Side-chain changes in a nanobody against a molybdopterin synthase sulfur carrier subunit

Target, from Gammaproteobacteria: MKANQIHIRFFASLREAVGCAELVQPLSEACQAADLLTMLANRKELAAVDFAERNLLVAINQQLAGWQDWVTPGDEVAFFPPVTGG

Starting nanobody: QVQLQESGGGLVQAGGSLRLSCAASRSSISNYVVNWYRQPPGMQRELVATIILLDRTDYADSVKGRFTISRDRARNTVYLQMNSLKPEDTGVYYCNAEDISAPVGDAYDYWGQGTQVTVSS

Predicted complex (target, then binder):
């Protein structure tokens, strides 16, 4: 559905810190993943989570992405805690 | 809907090692973020290790350098190798799989039944 929004998911220790596994973020036009993170950090219900001090990973539609990659309405965006290796 | 079965727990002396297995069925474990939690006696369940996309990993500070999480896609199984065990590692260990692709509103994670680990001093 292309309803001016995206679906956000939080995994693992980030999910624990946020207190929920998913939420809906209004988004009417494309933005970079870094801008999306800033929007999330400004949400009142997420104020206790310091997104800026975490070295998070982001995936867009199930593919790991960079912070300059574009998110568009209808996308599914996942955030993960700092991880290493592979 | 994935189903998870933990195994490999038991009684071990401090300093010893155990390897826990989380065998998945009904779905490929490759499509999940997989976590190991533990619940010490009389305490709340706590996250100890995570494996995500491209097998990248994260660990609680209390287990870093001692525990290793890994995924064997051919056997559809996630492992937790626990070395240098301490009495404070005692607890029930649970496997948890978070579905990266679950539709919004649907069940997104699944738990195994747990396996007991007891570390004697």
């Amino acid at each position: 559905m292309k309803a001016n929004q995206i679906h956000i998911r939080f995994f693992a220790s980030l999910r624990e810190a946020v207190g929920c596994a998913e939420l809906v973020q209004p988004l009417s036009e494309a933005c970079q993943a870094a801008d999306l993170l800033t929007m999330l950090a400004n949400r009142k219900e997420l104020a206790a989570v310091d997104f800026a001090e975490r070295n998070l990973l982001v995936a867009i539609n199930q593919q790991l992405a960079g912070w300059q990659d574009w998110v568009t309405p209808g996308d599914e965006v996942a955030f993960f805690p700092p991880v290493t290796g592979g | 809907q994935v189903q998870l079965q933990e195994s490999g727990g038991g009684l071990v002396q401090a300093g010893g090692s155990l390897r826990l297995s989380c065998a998945a069925s009904r779905s490929s474990i490759s499509n999940y973020v997989v976590n190991w939690y533990r619940q010490p006696p009389g305490m709340q369940r706590e996250l100890v290790a995570t494996i995500i996309l491209l097998d990248r990993t994260d660990y609680a500070d209390s287990v870093k350098g001692r525990f290793t999480i890994s995924r064997d896609r051919a056997r559809n199984t996630v492992y937790l190798q626990m070395n240098s065990l301490k009495p404070e590692d005692t607890g029930v260990y649970y496997c948890n799989a978070e579905d990266i692709s679950a539709p919004v509103g649907d069940a997104y994670d699944y738990w195994g039944q747990g396996t007991q680990v007891t570390v004697s001093s």

The site included the target's strand residues H7, R9 and F11, a loop and helix bearing A12, S13, R15 and E16, a hydrophobic patch around L64 and F80, and the tail from P81 to G86. The nanobody's CDR2 lay against the patch and tail, CDR3 ran past the strand to R15, and framework residues met the helix. Numbering is sequential along each chain, not an antibody scheme.

All structures and binding effects here were computed, and none was measured. Each step was compared with the parent sequence, meaning the best design up to that point, and every substitution is in the nanobody.

Step 1 was L54Q+D55N in CDR2, where L54 rested on target L64 and D55 grazed target G86. The pair was predicted to be tolerated, with no real change, and the parent was kept. Q54 still lay against L64, and N55 settled onto G86. Neither the leucine's hydrophobicity nor the aspartate's charge seemed essential here.

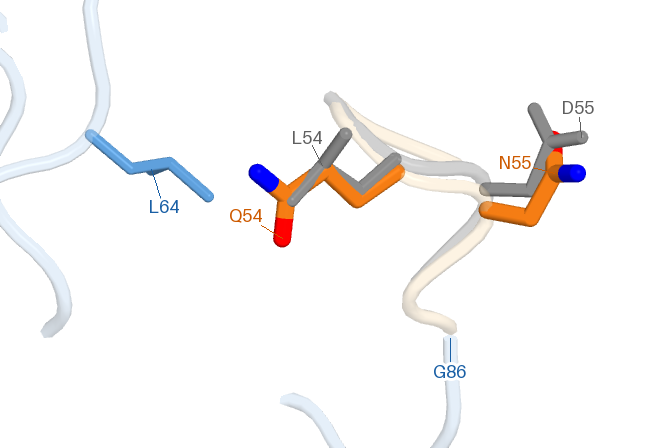
L54Q+D55N beside target L64 and G86, with old side chains in gray, new ones in orange and target residues in blue. These views use one predicted model apiece and draw its polar contacts as dashes; the text follows the consensus of the predictions, so the two can differ.

Step 2 made the single substitution L53F, at a CDR2 leucine that sat against target L64 and F80. It came out ahead in the prediction and became the parent sequence. F53 kept those partners and also reached target L57, although binder L54 left L64 and binder Y37 lost its hydrogen bond to target R15. The larger, flat ring probably covered the hydrophobic patch more fully.

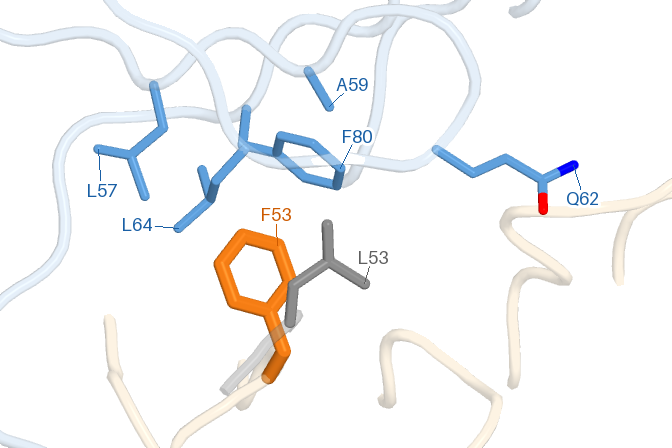
L53F with target L57, A59, Q62, L64 and F80.

Step 3 combined F53P+D58S+S101P. F53 occupied the patch, D58 in CDR2 hydrogen-bonded to target S13, and S101 in CDR3 brushed target R9 and Q62. The predicted effect was strongly negative. The complex could not be modelled with confidence, so there were no new contacts to interpret. Losing the ring and constraining both loops with proline are plausible causes.

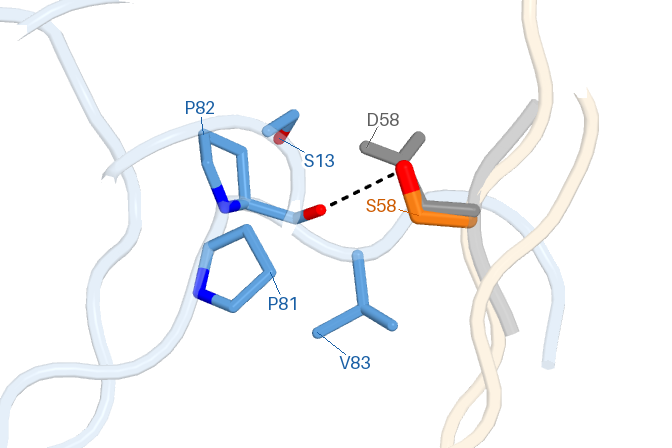
D58S with target S13, P81, P82 and V83.

Step 4 tried D58S+Y108P, changing the aspartate bonded to target S13 and a CDR3 tyrosine that hydrogen-bonded to target R15 and lay against R15 and A21. This variant underperformed badly in silico. S58 found the backbone of target P82 instead, but P108 made no lasting contact, and binder I100 came off target F11. Proline offers neither tyrosine's broad face nor its hydroxyl, which may explain much of the loss, though D58S could have contributed.

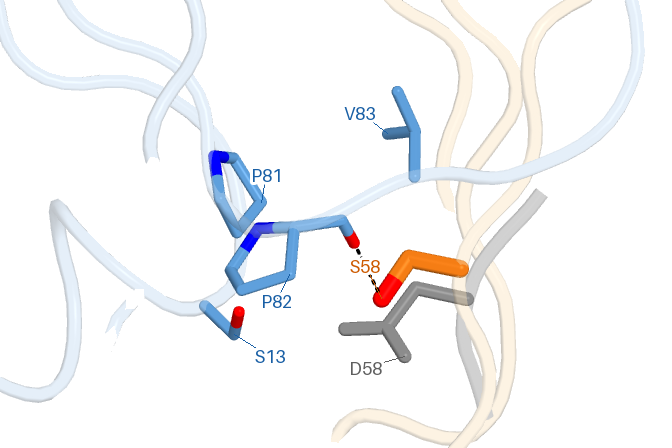
D58S near target S13 and the P81 to V83 segment.

In step 5, T50S+R56H+P103D, the CDR2 residues T50 and R56 had rested on target A12 and V83 respectively, while P103 in CDR3 skimmed target R9. The set was expected to hurt. S50 hardly reached A12, H56 stayed on V83, and D103 formed a backbone hydrogen bond to R9. Binder Y37 regained its bond to target R15, but binder I52 lost V83 and binder T57 lost its backbone bond to target T84. A looser hold on the tail may have outweighed the gains.

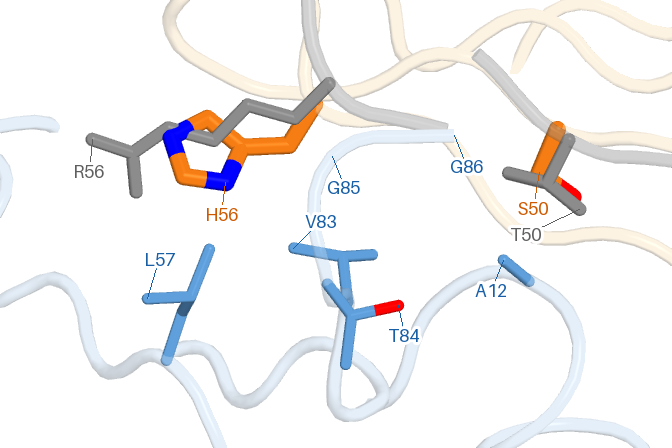
R56H and T50S with target A12, L57 and V83 to G86.

Step 6 introduced L54F+T57I+A102W. L54 now only grazed target G86, T57 paired backbone to backbone with target T84, and the backbone of A102 in CDR3 bonded to target R9. The variant came out behind in the prediction. F54 found no regular partner, I57 kept the backbone pairing, and W102 leaned on R9 in place of the hydrogen bond. Binder F53, D58 and V104 lost target L57, S13 and H7 respectively, suggesting that the added bulk shifted the loops.

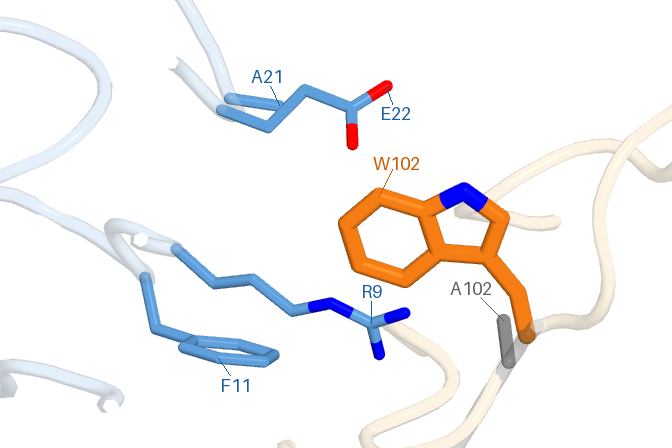
A102W with target R9, F11, A21 and E22.

Step 7 was I52V+R56Q, at CDR2 residues that both touched target V83, with I52 also against target F80. It was predicted to be severely damaging, and no reliable binding arrangement emerged. Both side chains became shorter, which may have left V83 poorly covered, but their effects could not be separated.

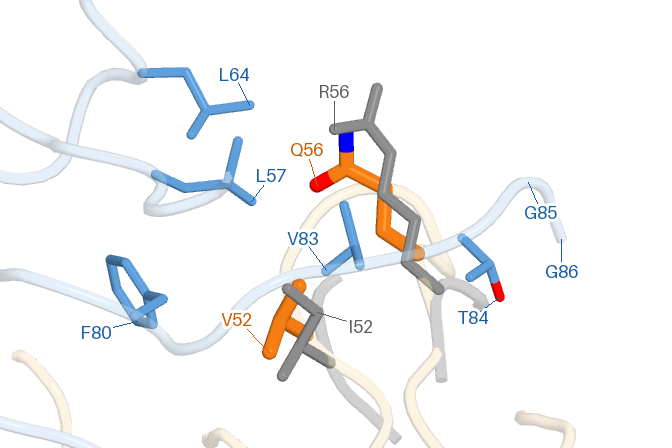
R56Q and I52V with target L64, F80 and V83 to G86.

Step 8 brought F53V+T57Q+S101Q, replacing the ring on the target's hydrophobic patch, the threonine paired with target T84, and the serine near target R9 and Q62. The prediction put it far behind the parent, with its placement on the target uncertain. Valine is probably too short to span the patch as leucine or phenylalanine did, although either glutamine might share the blame.

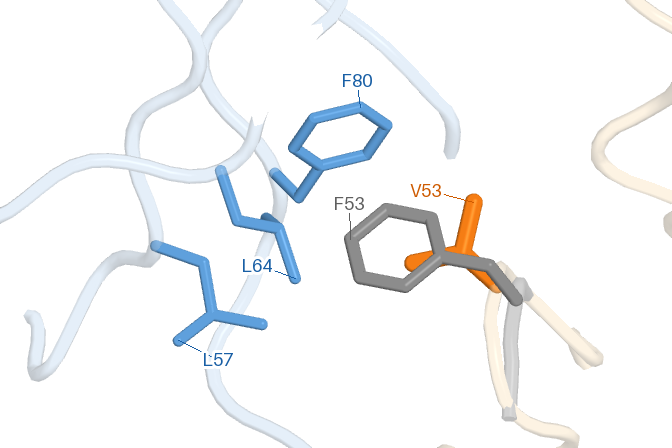
F53V with target L57, L64 and F80.

Step 9, L54P+T57H, changed the leucine at the fringe of target G86 and the threonine whose backbone met target T84. The predicted effect was negative. P54 had no persistent contact, while H57 preserved the backbone bond and added contact with target G85. Binder F53 lost target L57 and binder D58 lost target S13, as in step 6. Both steps altered positions 54 and 57, so a disturbed CDR2 shape is a reasonable guess.

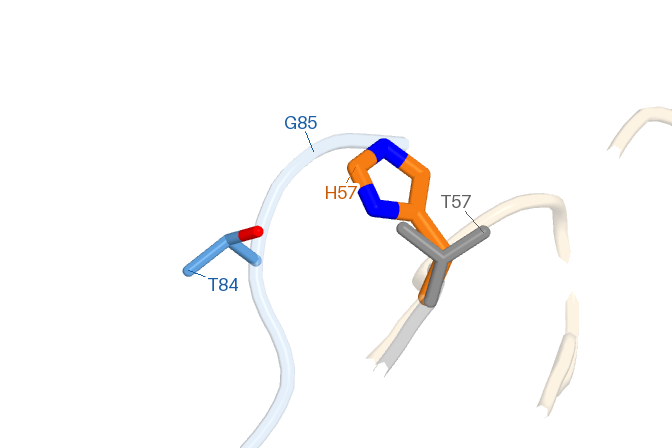
T57H with target T84 and G85.

Step 10 rewrote a stretch of CDR3 with D99P+I100W+S101K. I100 lay on target F11, D99 only brushed target R9 and F11, and S101 was marginally in touch with target R9 and Q62. The combination outperformed the parent in silico and was carried forward. P99 made a backbone hydrogen bond to R9, W100 spread across target F11, Q62 and F80, and K101 lay against Q62. Binder D58, A102 and V104 gave up their contacts with target S13, R9 and H7. The longer side chains may have compensated by covering more surface, but this step could not credit any one substitution.

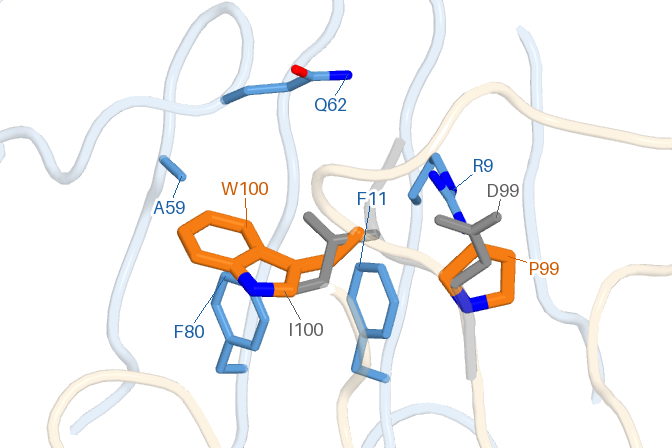
I100W and D99P with target R9, F11, A59, Q62 and F80.

Step 11 tested L54Q+D55T, where L54 lightly touched target G86 and D55 lightly touched target T84 and G86. The pair was expected to hurt greatly, and the model gave no trustworthy pose. Such faint contacts do not explain that. Since L54Q was tolerated alongside D55N, branched threonine may suit this turn less well than aspartate or asparagine, though the parent had also changed since then.

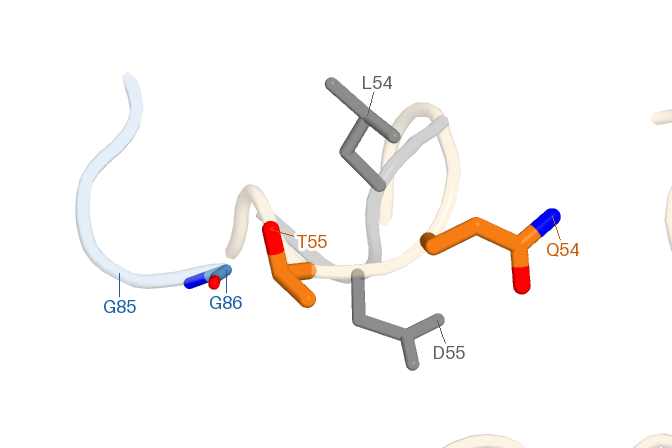
D55T and L54Q, overlaid on the parent's pose, with target G85 and G86.

Step 12 was D58G+Y108L+D109K. By then D58 only skimmed target S13 and P81 to V83, Y108 lay against target A21 and E22 and hydrogen-bonded to E22, and D109 in CDR3 formed a salt bridge with target R15. The variant was predicted to be highly damaging. G58 stayed loosely near the tail, and both L108 and K109 fell out of regular contact. Leucine cannot replace the tyrosine's hydrogen bond, and lysine would bring a like charge toward R15, so both probably cost something.

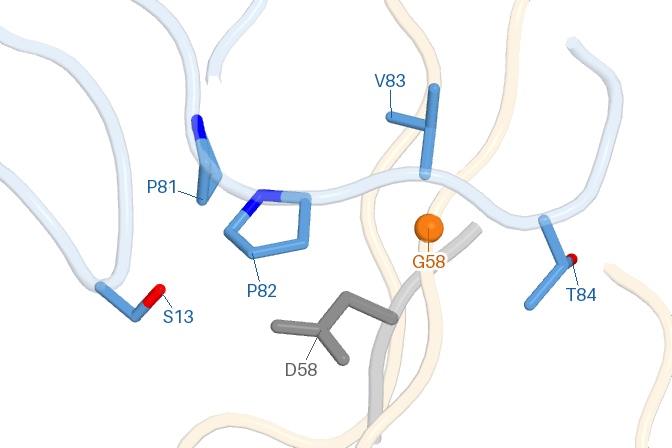
D58G with target S13 and P81 to T84.

Step 13 made the lone reversion P99D, at the proline whose backbone bonded to target R9. In the prediction it came out about level, and P99 stayed. D99 only grazed target R9 and F11, but the backbones of binder A102 and P103 took over bonding to R9, and binder V104 returned to target H7. Binder V33 and I52 lost target F11 and F80 respectively. The gain in step 10 therefore probably owed more to positions 100 or 101 than to proline.

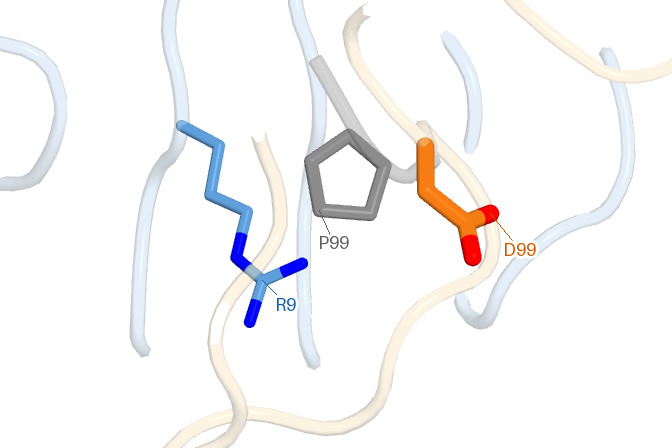
P99D with target R9.

Step 14 paired W100I+D109Q, changing the tryptophan on target F11, Q62 and F80 and the aspartate salt-bridged to target R15. This was predicted to be advantageous and became the new parent sequence. I100 touched Q62 and bonded through its backbone to target R9, while Q109 both hydrogen-bonded to R15 and lay along it. Binder A102 gained a backbone bond to target E76, and binder Y108 gained a hydrogen bond to target H7 and contact with R9. CDR3 seemed to have settled more closely along the strand, though either substitution could have been responsible.

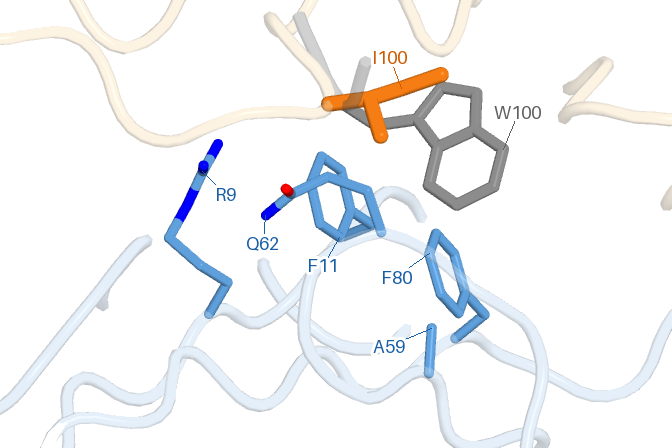
W100I with target R9, F11, A59, Q62 and F80.

Step 15 was G105E alone, at a CDR3 glycine that had no consistent contact with the target. It underperformed by a wide margin in silico. E105 made no lasting contact either, and binder Y108 lost its bond to target H7. The contacts explain little here, but the loop may rely on backbone angles that glycine adopts most easily.

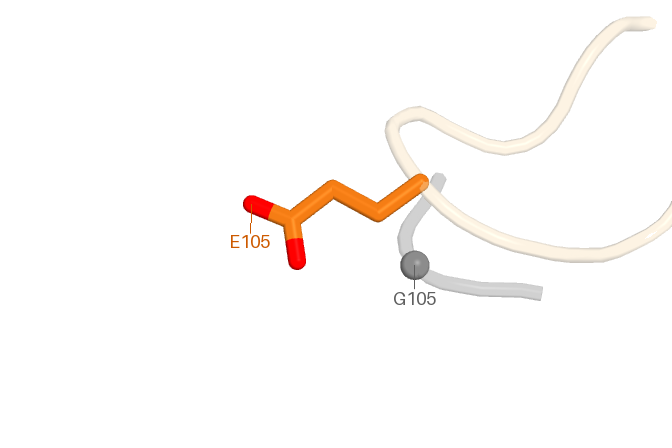
G105E, with no target residue near enough to be drawn.

Step 16 applied I52K+A102P+Y108F. I52 sat on target F80 and V83, A102 touched target R9 and bonded through its backbone to target E76, and Y108 bonded to target H7 while lying against R9, A21 and E22. The predicted effect was heavily negative, with no dependable model of the complex. Each change had a plausible cost: lysine put charge on a hydrophobic surface, proline removed a backbone NH, and phenylalanine lacked the hydroxyl.

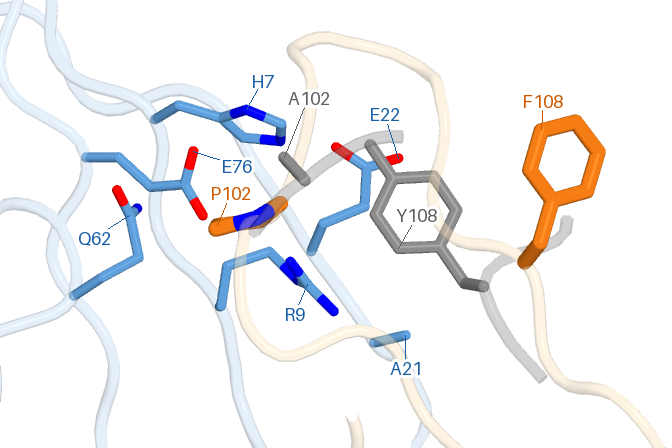
A102P and Y108F, overlaid on the parent's pose, with target H7, R9, A21, E22, Q62 and E76.

The best design was the one from step 14, carrying L53F+D99P+S101K+D109Q relative to the start. It came out far ahead of the starting nanobody in the prediction, with a confidently modelled interface.

Final nanobody: QVQLQESGGGLVQAGGSLRLSCAASRSSISNYVVNWYRQPPGMQRELVATIIFLDRTDYADSVKGRFTISRDRARNTVYLQMNSLKPEDTGVYYCNAEPIKAPVGDAYQYWGQGTQVTVSS

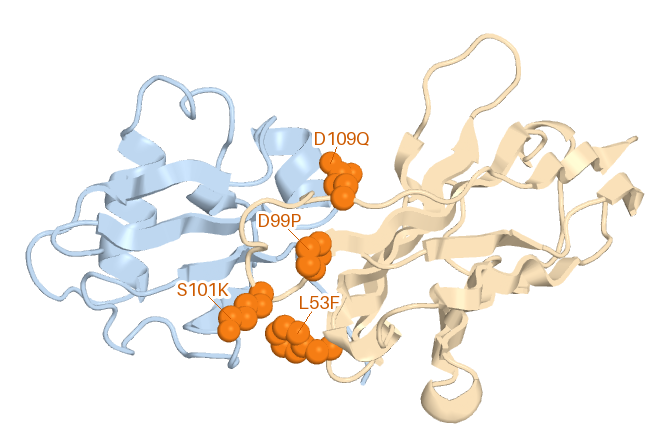
The whole final complex, with the target in pale blue, the nanobody in pale orange and side chains that differ from the start as orange spheres.

Against this target, the predictions favored hydrophobic cover for target F11, L64, F80 and V83, supplied by binder V33, I52 and F53, with R56 also flanking V83. Phenylalanine at 53 was the only substitution shown to help on its own. Binder T57 held the tail through its backbone, and binder N35, Y37, L47 and T50 met the target's A12 to E16 region. These CDR1 and framework contacts were never directly varied.

In CDR3, the predictions favored a backbone able to bond to target R9 and E76, with I100 and K101 against target Q62 and a tyrosine at 108 offering both ring and hydroxyl. Target R15 was met by the acidic binder E98 and a hydrogen-bonding partner at 109, where neutral glutamine served. Position 99 accepted proline or aspartate.

The predictions argued against glutamate at 105, even though that position lay off the target. On weaker evidence from combined substitutions, they also disfavored small residues at 53, shortening or charging 52, threonine at 55, replacing Y108, and a positive charge at 109 facing target R15.